User: The target is gamma-hexachlorocyclohexane dehydrochlorinase from Actinomycetes.

Target sequence: MTDSTELSRRIDELDSRAAILELGARYCLGIDRRDPSVFLSIWHEEAEYVVGRKNGRFKGLAELASALDFVANSYVSTHHWTTNHIIEFDSPDLARTVSDSFAICVTAEGSPCLVAATYDDECKRRDGQWKLHERVVSRWFISEPMDLALITPPPVRAQGH

Starting minibinder: GSEKEKIKALKEDIKIIMREMKRMMIDLKQEIKEIEESKDDSKSSKKLLKRTQKMLDEMEYYLPELKKLLSSDDIEAIEEAIKGASAVMGGLVV

Modelled complex:
């Protein structure tokens, strides 16, 4: 029989895995709905969002909000899918993850492009909450504009009713 | 807010964009150098080099324009430049 302390540890790890996976989903939702409250909620206050090698990064919540604005100015709509999550715990409160993403991104000219990337993340639990401490985005490609008929475009921004 | 407060807020946005753009230009220059040093002459490598160089060229265009606008009161010109520069930056963030 597993004692109650070991069962509690196992449940805590399962809950932590679920919480970490949801950070990826909320990243997609926050960007695709243009929802800064959702997008900013997934980052620690000092977190870094790295889109270049060393210097192309957004550090802290104010710069992260700017990153969302940059996406909104570049694309009239985006729709992300994230998959292939692998989570490794370095301690009960520290995890590293790898995942992939695809997105349909529609330019201001109305041309859909496919974008693919891999995410390398560091996640930390503080005060019972898992958040991103660092996300490194490694793009694989951005396609040429595609000839797609978009039937039901994704929402462009979250708004009050 | 007042028109003066709007201009002040827009100029703070210019400063943020310029700082981020300078950081990313350093990375783009290093990427171009590495692509050229690889001597990979495949079509894929040539496309990557062309796309990366175009992005750097756009940032080199916008950076001095944004700097000039720090001393401007022309809201429309400021907003237009912010949108253009932000769009170049947004291509990196997705």
């Amino acid at each position: 029989m597993t004692d109650s302390t070991e069962l509690s540890r196992r449940i805590d790890e399962l809950d932590s895995r679920a919480a970490i996976l949801e950070l990826g989903a909320r990243y997609c939702l926050g960007i695709d709905r243009r929802d800064p409250s959702v997008f900013l909620s997934i980052w620690h206050e000092e977190a870094e969002y790295v889109v270049g090698r060393k210097n192309g990064r957004f550090k802290g919540l104010a710069e992260l909000a700017s990153a969302l604005d940059f996406v909104a100015n570049s694309y009239v709509s985006t729709h992300h899918w994230t998959t292939n999550h692998i989570i490794e715990f370095d301690s009960p409160d520290l995890a590293r993850t790898v995942s992939d993403s695809f997105a349909i991104c529609v330019t201001a000219e109305g041309s859909p492009c496919l974008v693919a990337a891999t995410y390398d993340d560091e996640c930390k639990r503080r005060d019972g909450q898992w958040k991103l401490h660092e996300r490194v985005v490694s793009r694989w490609f951005i396609s040429e504009p595609m000839d797609l008929a978009l039937i039901t475009p994704p929402p462009v921004r979250a708004q009050g009713h | 807010g007042s028109e003066k407060e709007k201009i002040k807020a827009l100029k703070e946005d210019i400063k943020i964009i310029m700082r981020e753009m300078k950081r990313m230009m350093i990375d783009l220059k290093q990427e171009i150098k590495e692509i050229e040093e690889s001597k990979d002459d495949s079509k894929s490598s040539k496309k990557l080099l062309k796309r990366t160089q175009k992005m750097l060229d756009e940032m080199e265009y916008y950076l001095p324009e944004l700097k000039k606008l720090l001393s401007s009161d022309d809201i429309e010109a400021i907003e237009e430049a912010i949108k253009g520069a932000s769009a170049v930056m947004g291509g990196l963030v997705v």

Expert: Every structure here, and every gain, loss or lack of change in binding, is computed rather than measured.

User: What does mutating the binder's Ile26 to Tyr do to binding?

Expert: It greatly weakens predicted binding. Ile26, in helix 1, rests against target Asn55, and with tyrosine the binder has no reliable modelled position. The larger ring may not fit there.

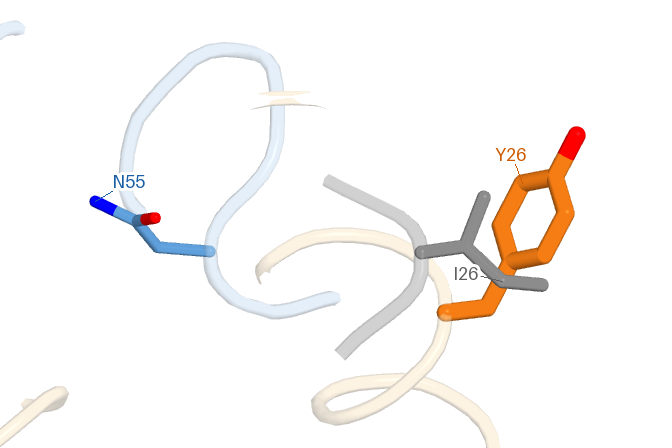
Ile26 to Tyr beside target Asn55, with the old side chain gray, the new one orange and target residues blue. Throughout, dashed lines are the polar contacts of just the one model drawn; some don't hold up in repeat predictions, and the text doesn't count them.

User: Would Asp27 to Ser compromise the binder's hold?

Expert: Yes, severely, according to the prediction. Asp27, in helix 1, hydrogen-bonds to the target's loop backbone from Arg53 through Gly56, and to the Asn55 side chain. The mutant cannot be placed with confidence, probably because a short, neutral hydroxyl cannot replace a carboxylate in that network.

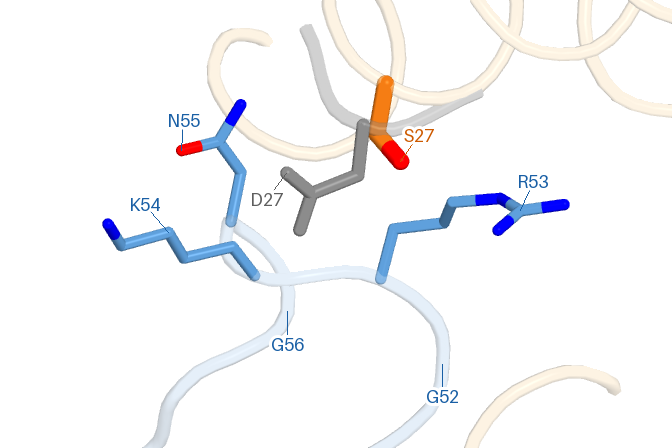
Asp27 to Ser beside the target loop from Gly52 to Gly56.

User: Does Gly91 to Lys make this a weaker binder?

Expert: No, it is predicted to be stronger, and this mutant becomes the working design. Gly91, in helix 3, only grazes the target, whereas Lys91 makes a backbone hydrogen bond to target Ser74. Binder Met24 also gains contact with target Val51. Lysine may help by steadying the helix, since it forms no salt bridge with the target.

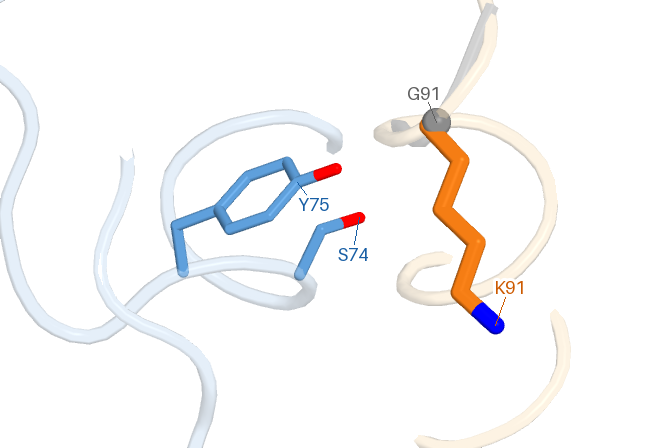
Gly91 to Lys near target Ser74 and Tyr75.

User: Is complex formation favoured or disfavoured by Gln30 to Glu together with Leu92 to Met?

Expert: Favoured, in the prediction, so both join the working design. Position 30 has no lasting target contact either way, and position 92 keeps its backbone hydrogen bond to target Arg139. Binder Asp27 gains contact with target Gly52, while binder Val93 loses a backbone hydrogen bond to target Tyr49. These shifts do not explain the gain, and neither mutation can be credited alone.

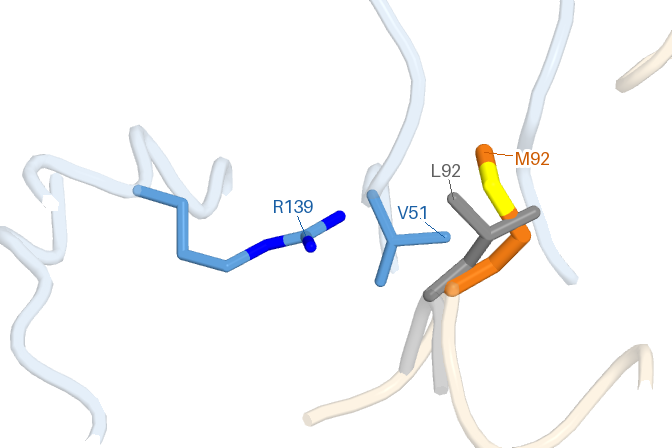
Leu92 to Met with target Val51 and Arg139.

User: Should I expect Met89 to Val to boost binding?

Expert: No, expect little change. Either side chain lies against target Phe70 from helix 3, so a smaller hydrophobic group seems sufficient, although binder Met24 loses contact with target Val51 and Gly56. Met89 stays.

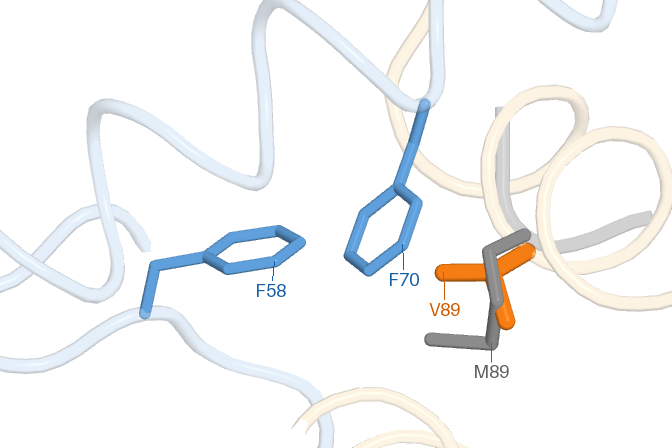
Met89 to Val with target Phe58 and Phe70.

User: What does Met24 to Asp do to binding?

Expert: It sharply weakens computed binding. Met24, in helix 1, nestles against target Val51, Gly56 and Phe58, and the mutant has no dependable bound arrangement. Burying a charge on this largely nonpolar patch is probably costly.

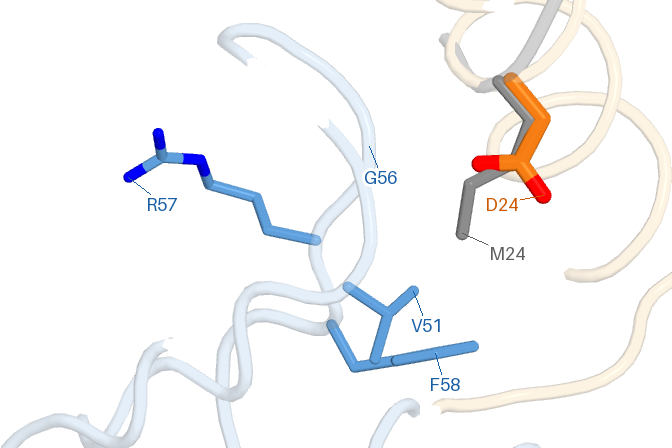
Met24 to Asp, overlaid on the earlier design's pose, with target Val51, Gly56, Arg57 and Phe58.

User: Would Val94 to Phe loosen the binder's hold?

Expert: Unlikely; the predicted hold is about the same, and valine stays. This terminal residue touches target Val71, Tyr75, Cys105 and Val115. Phenylalanine keeps Val115 and trades the rest for target residues including Ala116, Ala117 and Val137, adding backbone hydrogen bonds to target Tyr27, Tyr49 and Tyr119. The gains and losses may cancel.

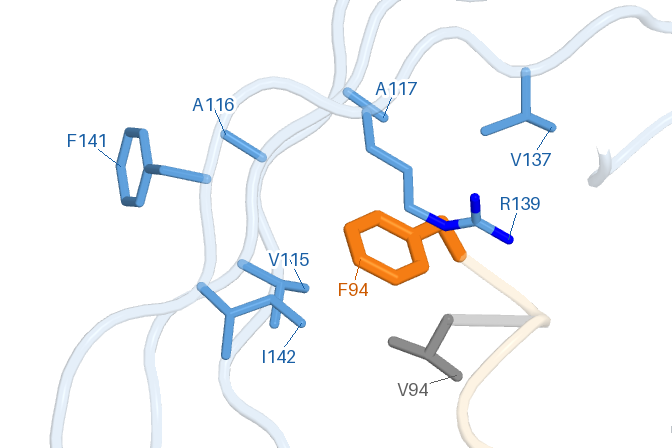
Val94 to Phe among target Val115, Ala116, Ala117, Val137, Arg139 and Ile142.

User: Do Glu34 to Asp and Ser86 to Met together make a weaker binder?

Expert: Yes, a much weaker one in the prediction. Binder position 34 loses its salt bridge to target Arg53. Met86 keeps serine's contacts with target Phe70 and Asn73 and adds Asp69, but binder Ile17 loses target Phe70, and binder Met24 loses target Val51 and Gly56. Helix 1 may sit less well, through either mutation or both.

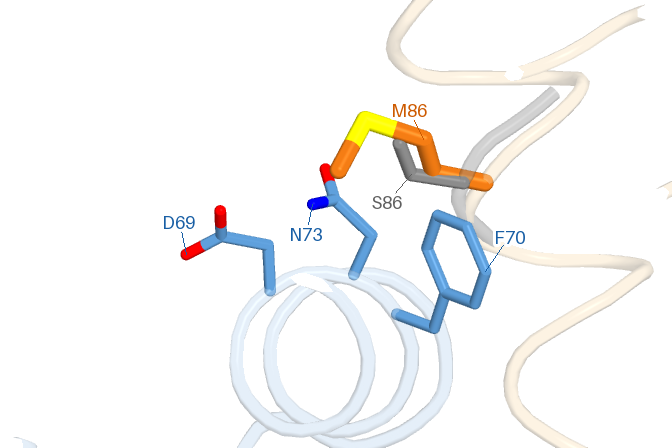
Ser86 to Met beside target Asp69, Phe70 and Asn73.

User: Is complex formation favoured or disfavoured by Arg51 to Tyr?

Expert: Neither, as modelled, so arginine stays. Arg51, in helix 2, touches target Ile142 and lies near the like charge of target Arg139. Tyrosine keeps the first contact and hydrogen-bonds to Arg139, but this apparently better pairing brings no clear benefit.

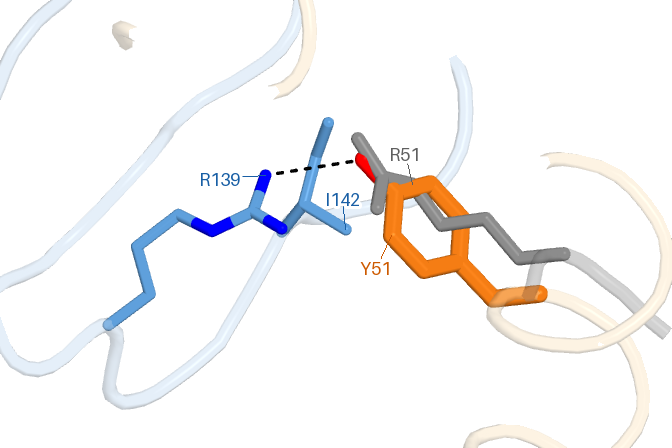
Arg51 to Tyr beside target Arg139 and Ile142.

User: Should I expect Lys91 to Trp to boost binding?

Expert: No, expect a decline. The backbone hydrogen bond to target Ser74 disappears, and tryptophan only brushes target Ser74 and Tyr75. Like glycine earlier, it lacks that bond and fares worse than lysine, suggesting that backbone placement matters more here than bulk.

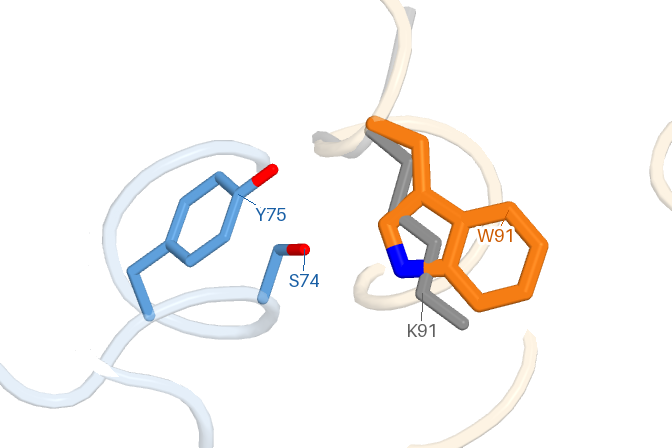
Lys91 to Trp near target Ser74 and Tyr75.

User: What does Glu20 to Val do to binding?

Expert: It greatly strengthens predicted binding and enters the working design. Glu20, in helix 1, lies against target Phe58 with its negative charge close to target Glu63. Valine keeps the Phe58 contact, and binder Ile16 now reaches Glu63. The likely benefit is relief of repulsion, plus a nonpolar partner for the aromatic ring.

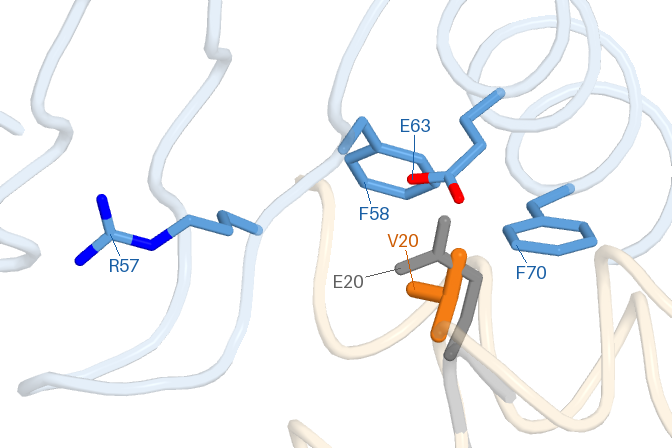
Glu20 to Val with target Arg57, Phe58, Glu63 and Phe70.

User: Would Glu34 to Ser with Gly90 to Leu compromise the hold?

Expert: Yes, the modelled hold is far weaker. Binder position 34 loses its salt bridge to target Arg53, and Leu90 exchanges glycine's backbone hydrogen bond to target Ser74 for packing against target Phe70, Ser74 and Tyr75. Binder Met24 and Glu31 also lose contacts, and binder Asp13 nears the like charge of target Asp69. Leucine may nudge the binder out of place, though the two effects cannot be separated.

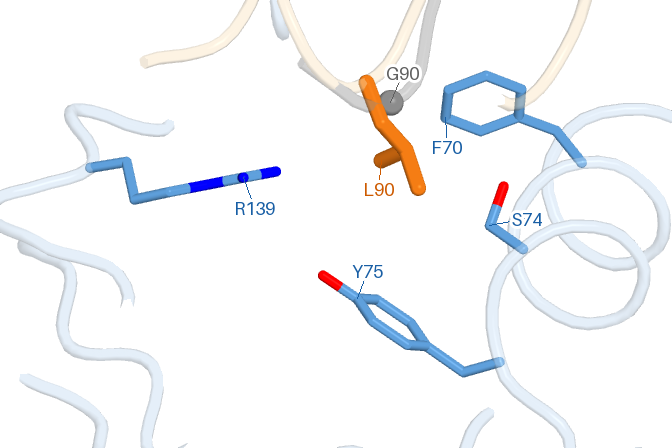
Gly90 to Leu, with the old binder overlaid on the new pose, beside target Phe70, Ser74, Tyr75 and Arg139.

User: With Val20 now in the binder, does Val94 to Phe weaken it?

Expert: No, predicted binding is again equivalent, and valine stays. Phenylalanine makes much the same exchange of contacts as before. Binder Lys47 gains a salt bridge to target Glu144, while binder Val93 loses contact with target Phe70.

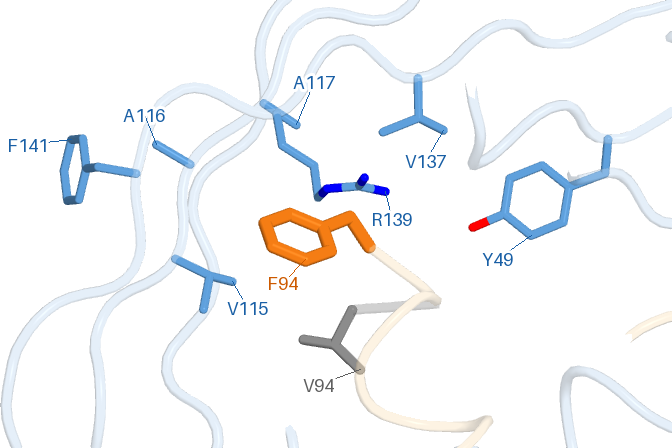
Val94 to Phe among target Tyr49, Val115, Ala116, Ala117, Val137 and Arg139.

User: Is complex formation favoured or disfavoured by Glu34 to Asp alone?

Expert: Neither, by the prediction, and Glu34 stays. This time the shorter acid keeps the salt bridge to target Arg53, although binder Asp27 loses packing against target Lys54. That points to Ser86 to Met, or the combination, as the earlier problem, with the caveat that the working design has since changed.

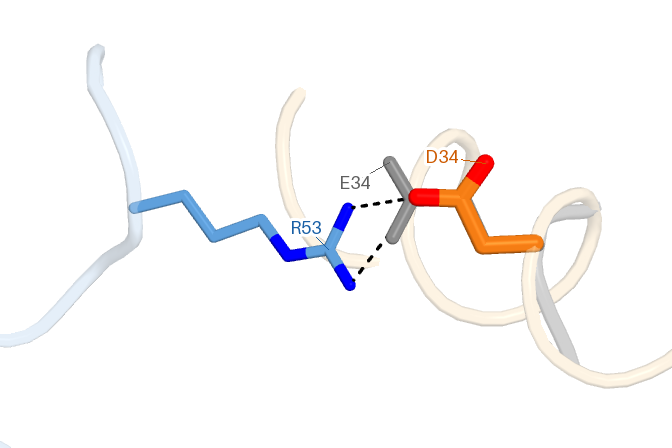
Glu34 to Asp beside target Arg53.

User: Should I expect a boost from Asp27 to Arg with Glu31 to Val?

Expert: No, expect a steep decline. Arg27 still touches the target loop, but loses aspartate's hydrogen bonds and brings a positive charge near target Arg53. Val31 gives up glutamate's contact with that arginine. The earlier serine mutant makes position 27 the likelier cause, though this pair does not isolate it.

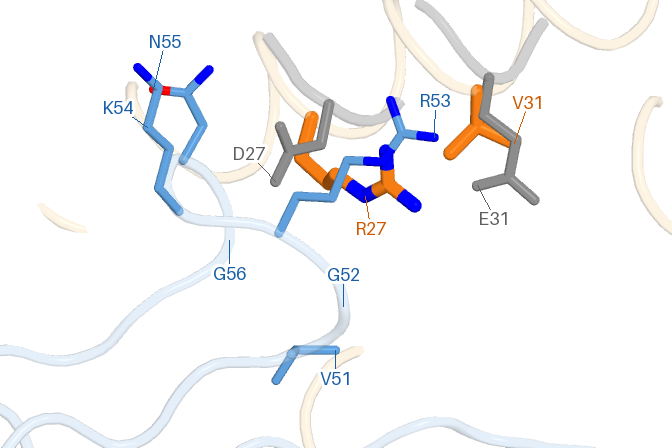
Asp27 to Arg and Glu31 to Val along the target loop from Val51 to Gly56.

User: What does Arg51 to Trp do to binding?

Expert: Nothing notable; predicted binding holds steady and arginine stays. Tryptophan touches target Ile142 just as arginine and tyrosine do, suggesting a tolerant position. Binder Asp27 loses its contacts with target Lys54 at no evident cost.

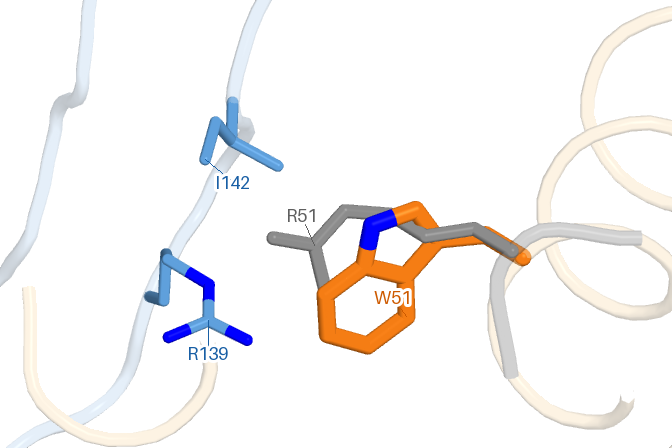
Arg51 to Trp beside target Arg139 and Ile142.

User: Would Val94 to Glu compromise the hold?

Expert: Unlikely; the computed hold is similar, and valine stays. Glutamate still touches target Val71, Tyr75 and Cys105, losing Val115 but hydrogen-bonding to target His80. That bond, and a salt bridge from binder Lys47 to target Glu144, may offset the awkward charge and the contacts lost by binder Met24 and Asp27.

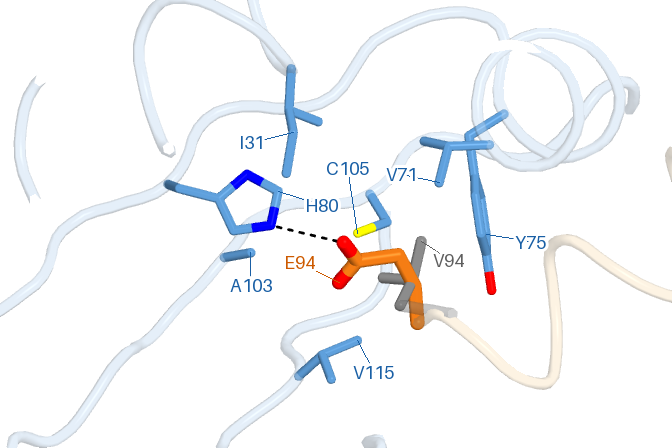
Val94 to Glu among target Val71, Tyr75, His80, Cys105 and Val115.

User: Does Glu31 to Trp make a weaker binder?

Expert: No, it is predicted to be about equal, and Glu31 stays. Both side chains lean on target Arg53 from helix 1, so a negative charge seems unnecessary here. Binder Met24 and Ile26 lose some loop contacts without a clear penalty.

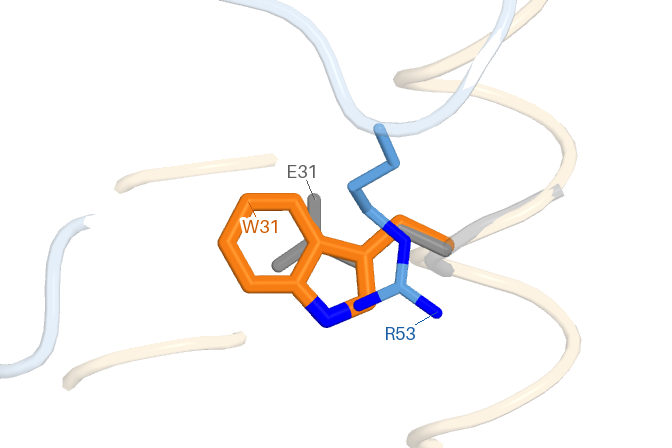
Glu31 to Trp beside target Arg53.

User: Which design is best overall, and what does this target want from a binder?

Expert: The best of these variants carries Glu20 to Val, Gln30 to Glu, Gly91 to Lys and Leu92 to Met. It is predicted to bind far better than the start, with a confidently modelled interface.

Its sequence: GSEKEKIKALKEDIKIIMRVMKRMMIDLKEEIKEIEESKDDSKSSKKLLKRTQKMLDEMEYYLPELKKLLSSDDIEAIEEAIKGASAVMGKMVV

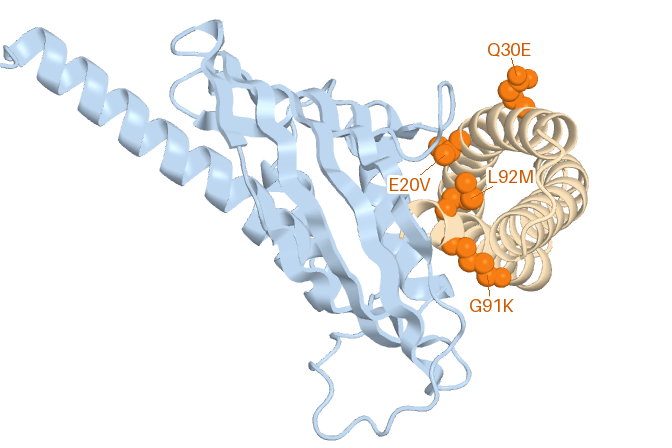
The whole final complex, with the target pale blue, the binder pale orange and side chains that differ from the start as orange spheres.

The predictions favour an interface carried by helices 1 and 3. On helix 1, they favour Asp27 hydrogen-bonding to the target's Arg53 to Gly56 loop, flanked by nonpolar side chains: Val20 on target Phe58, Met24 on target Val51 and Gly56, and Ile26 on target Asn55. Either acid at binder position 34 can pair with target Arg53. Binder Arg19 and Arg23 pair with target Glu63, though no mutant tests them.

On helix 3, they favour Gly90 and Lys91 making backbone hydrogen bonds to target Ser74, with methionine or valine at 89 against target Phe70. Binder positions 31, 51 and 94 accept quite different side chains without predicted gain.

The changes to avoid in the binder are an acid at 20 or 24, a bulky aromatic at 26 or 91, and loss of Asp27. Enlarging Ser86 or Gly90 also looks risky, although that evidence comes only from paired mutations.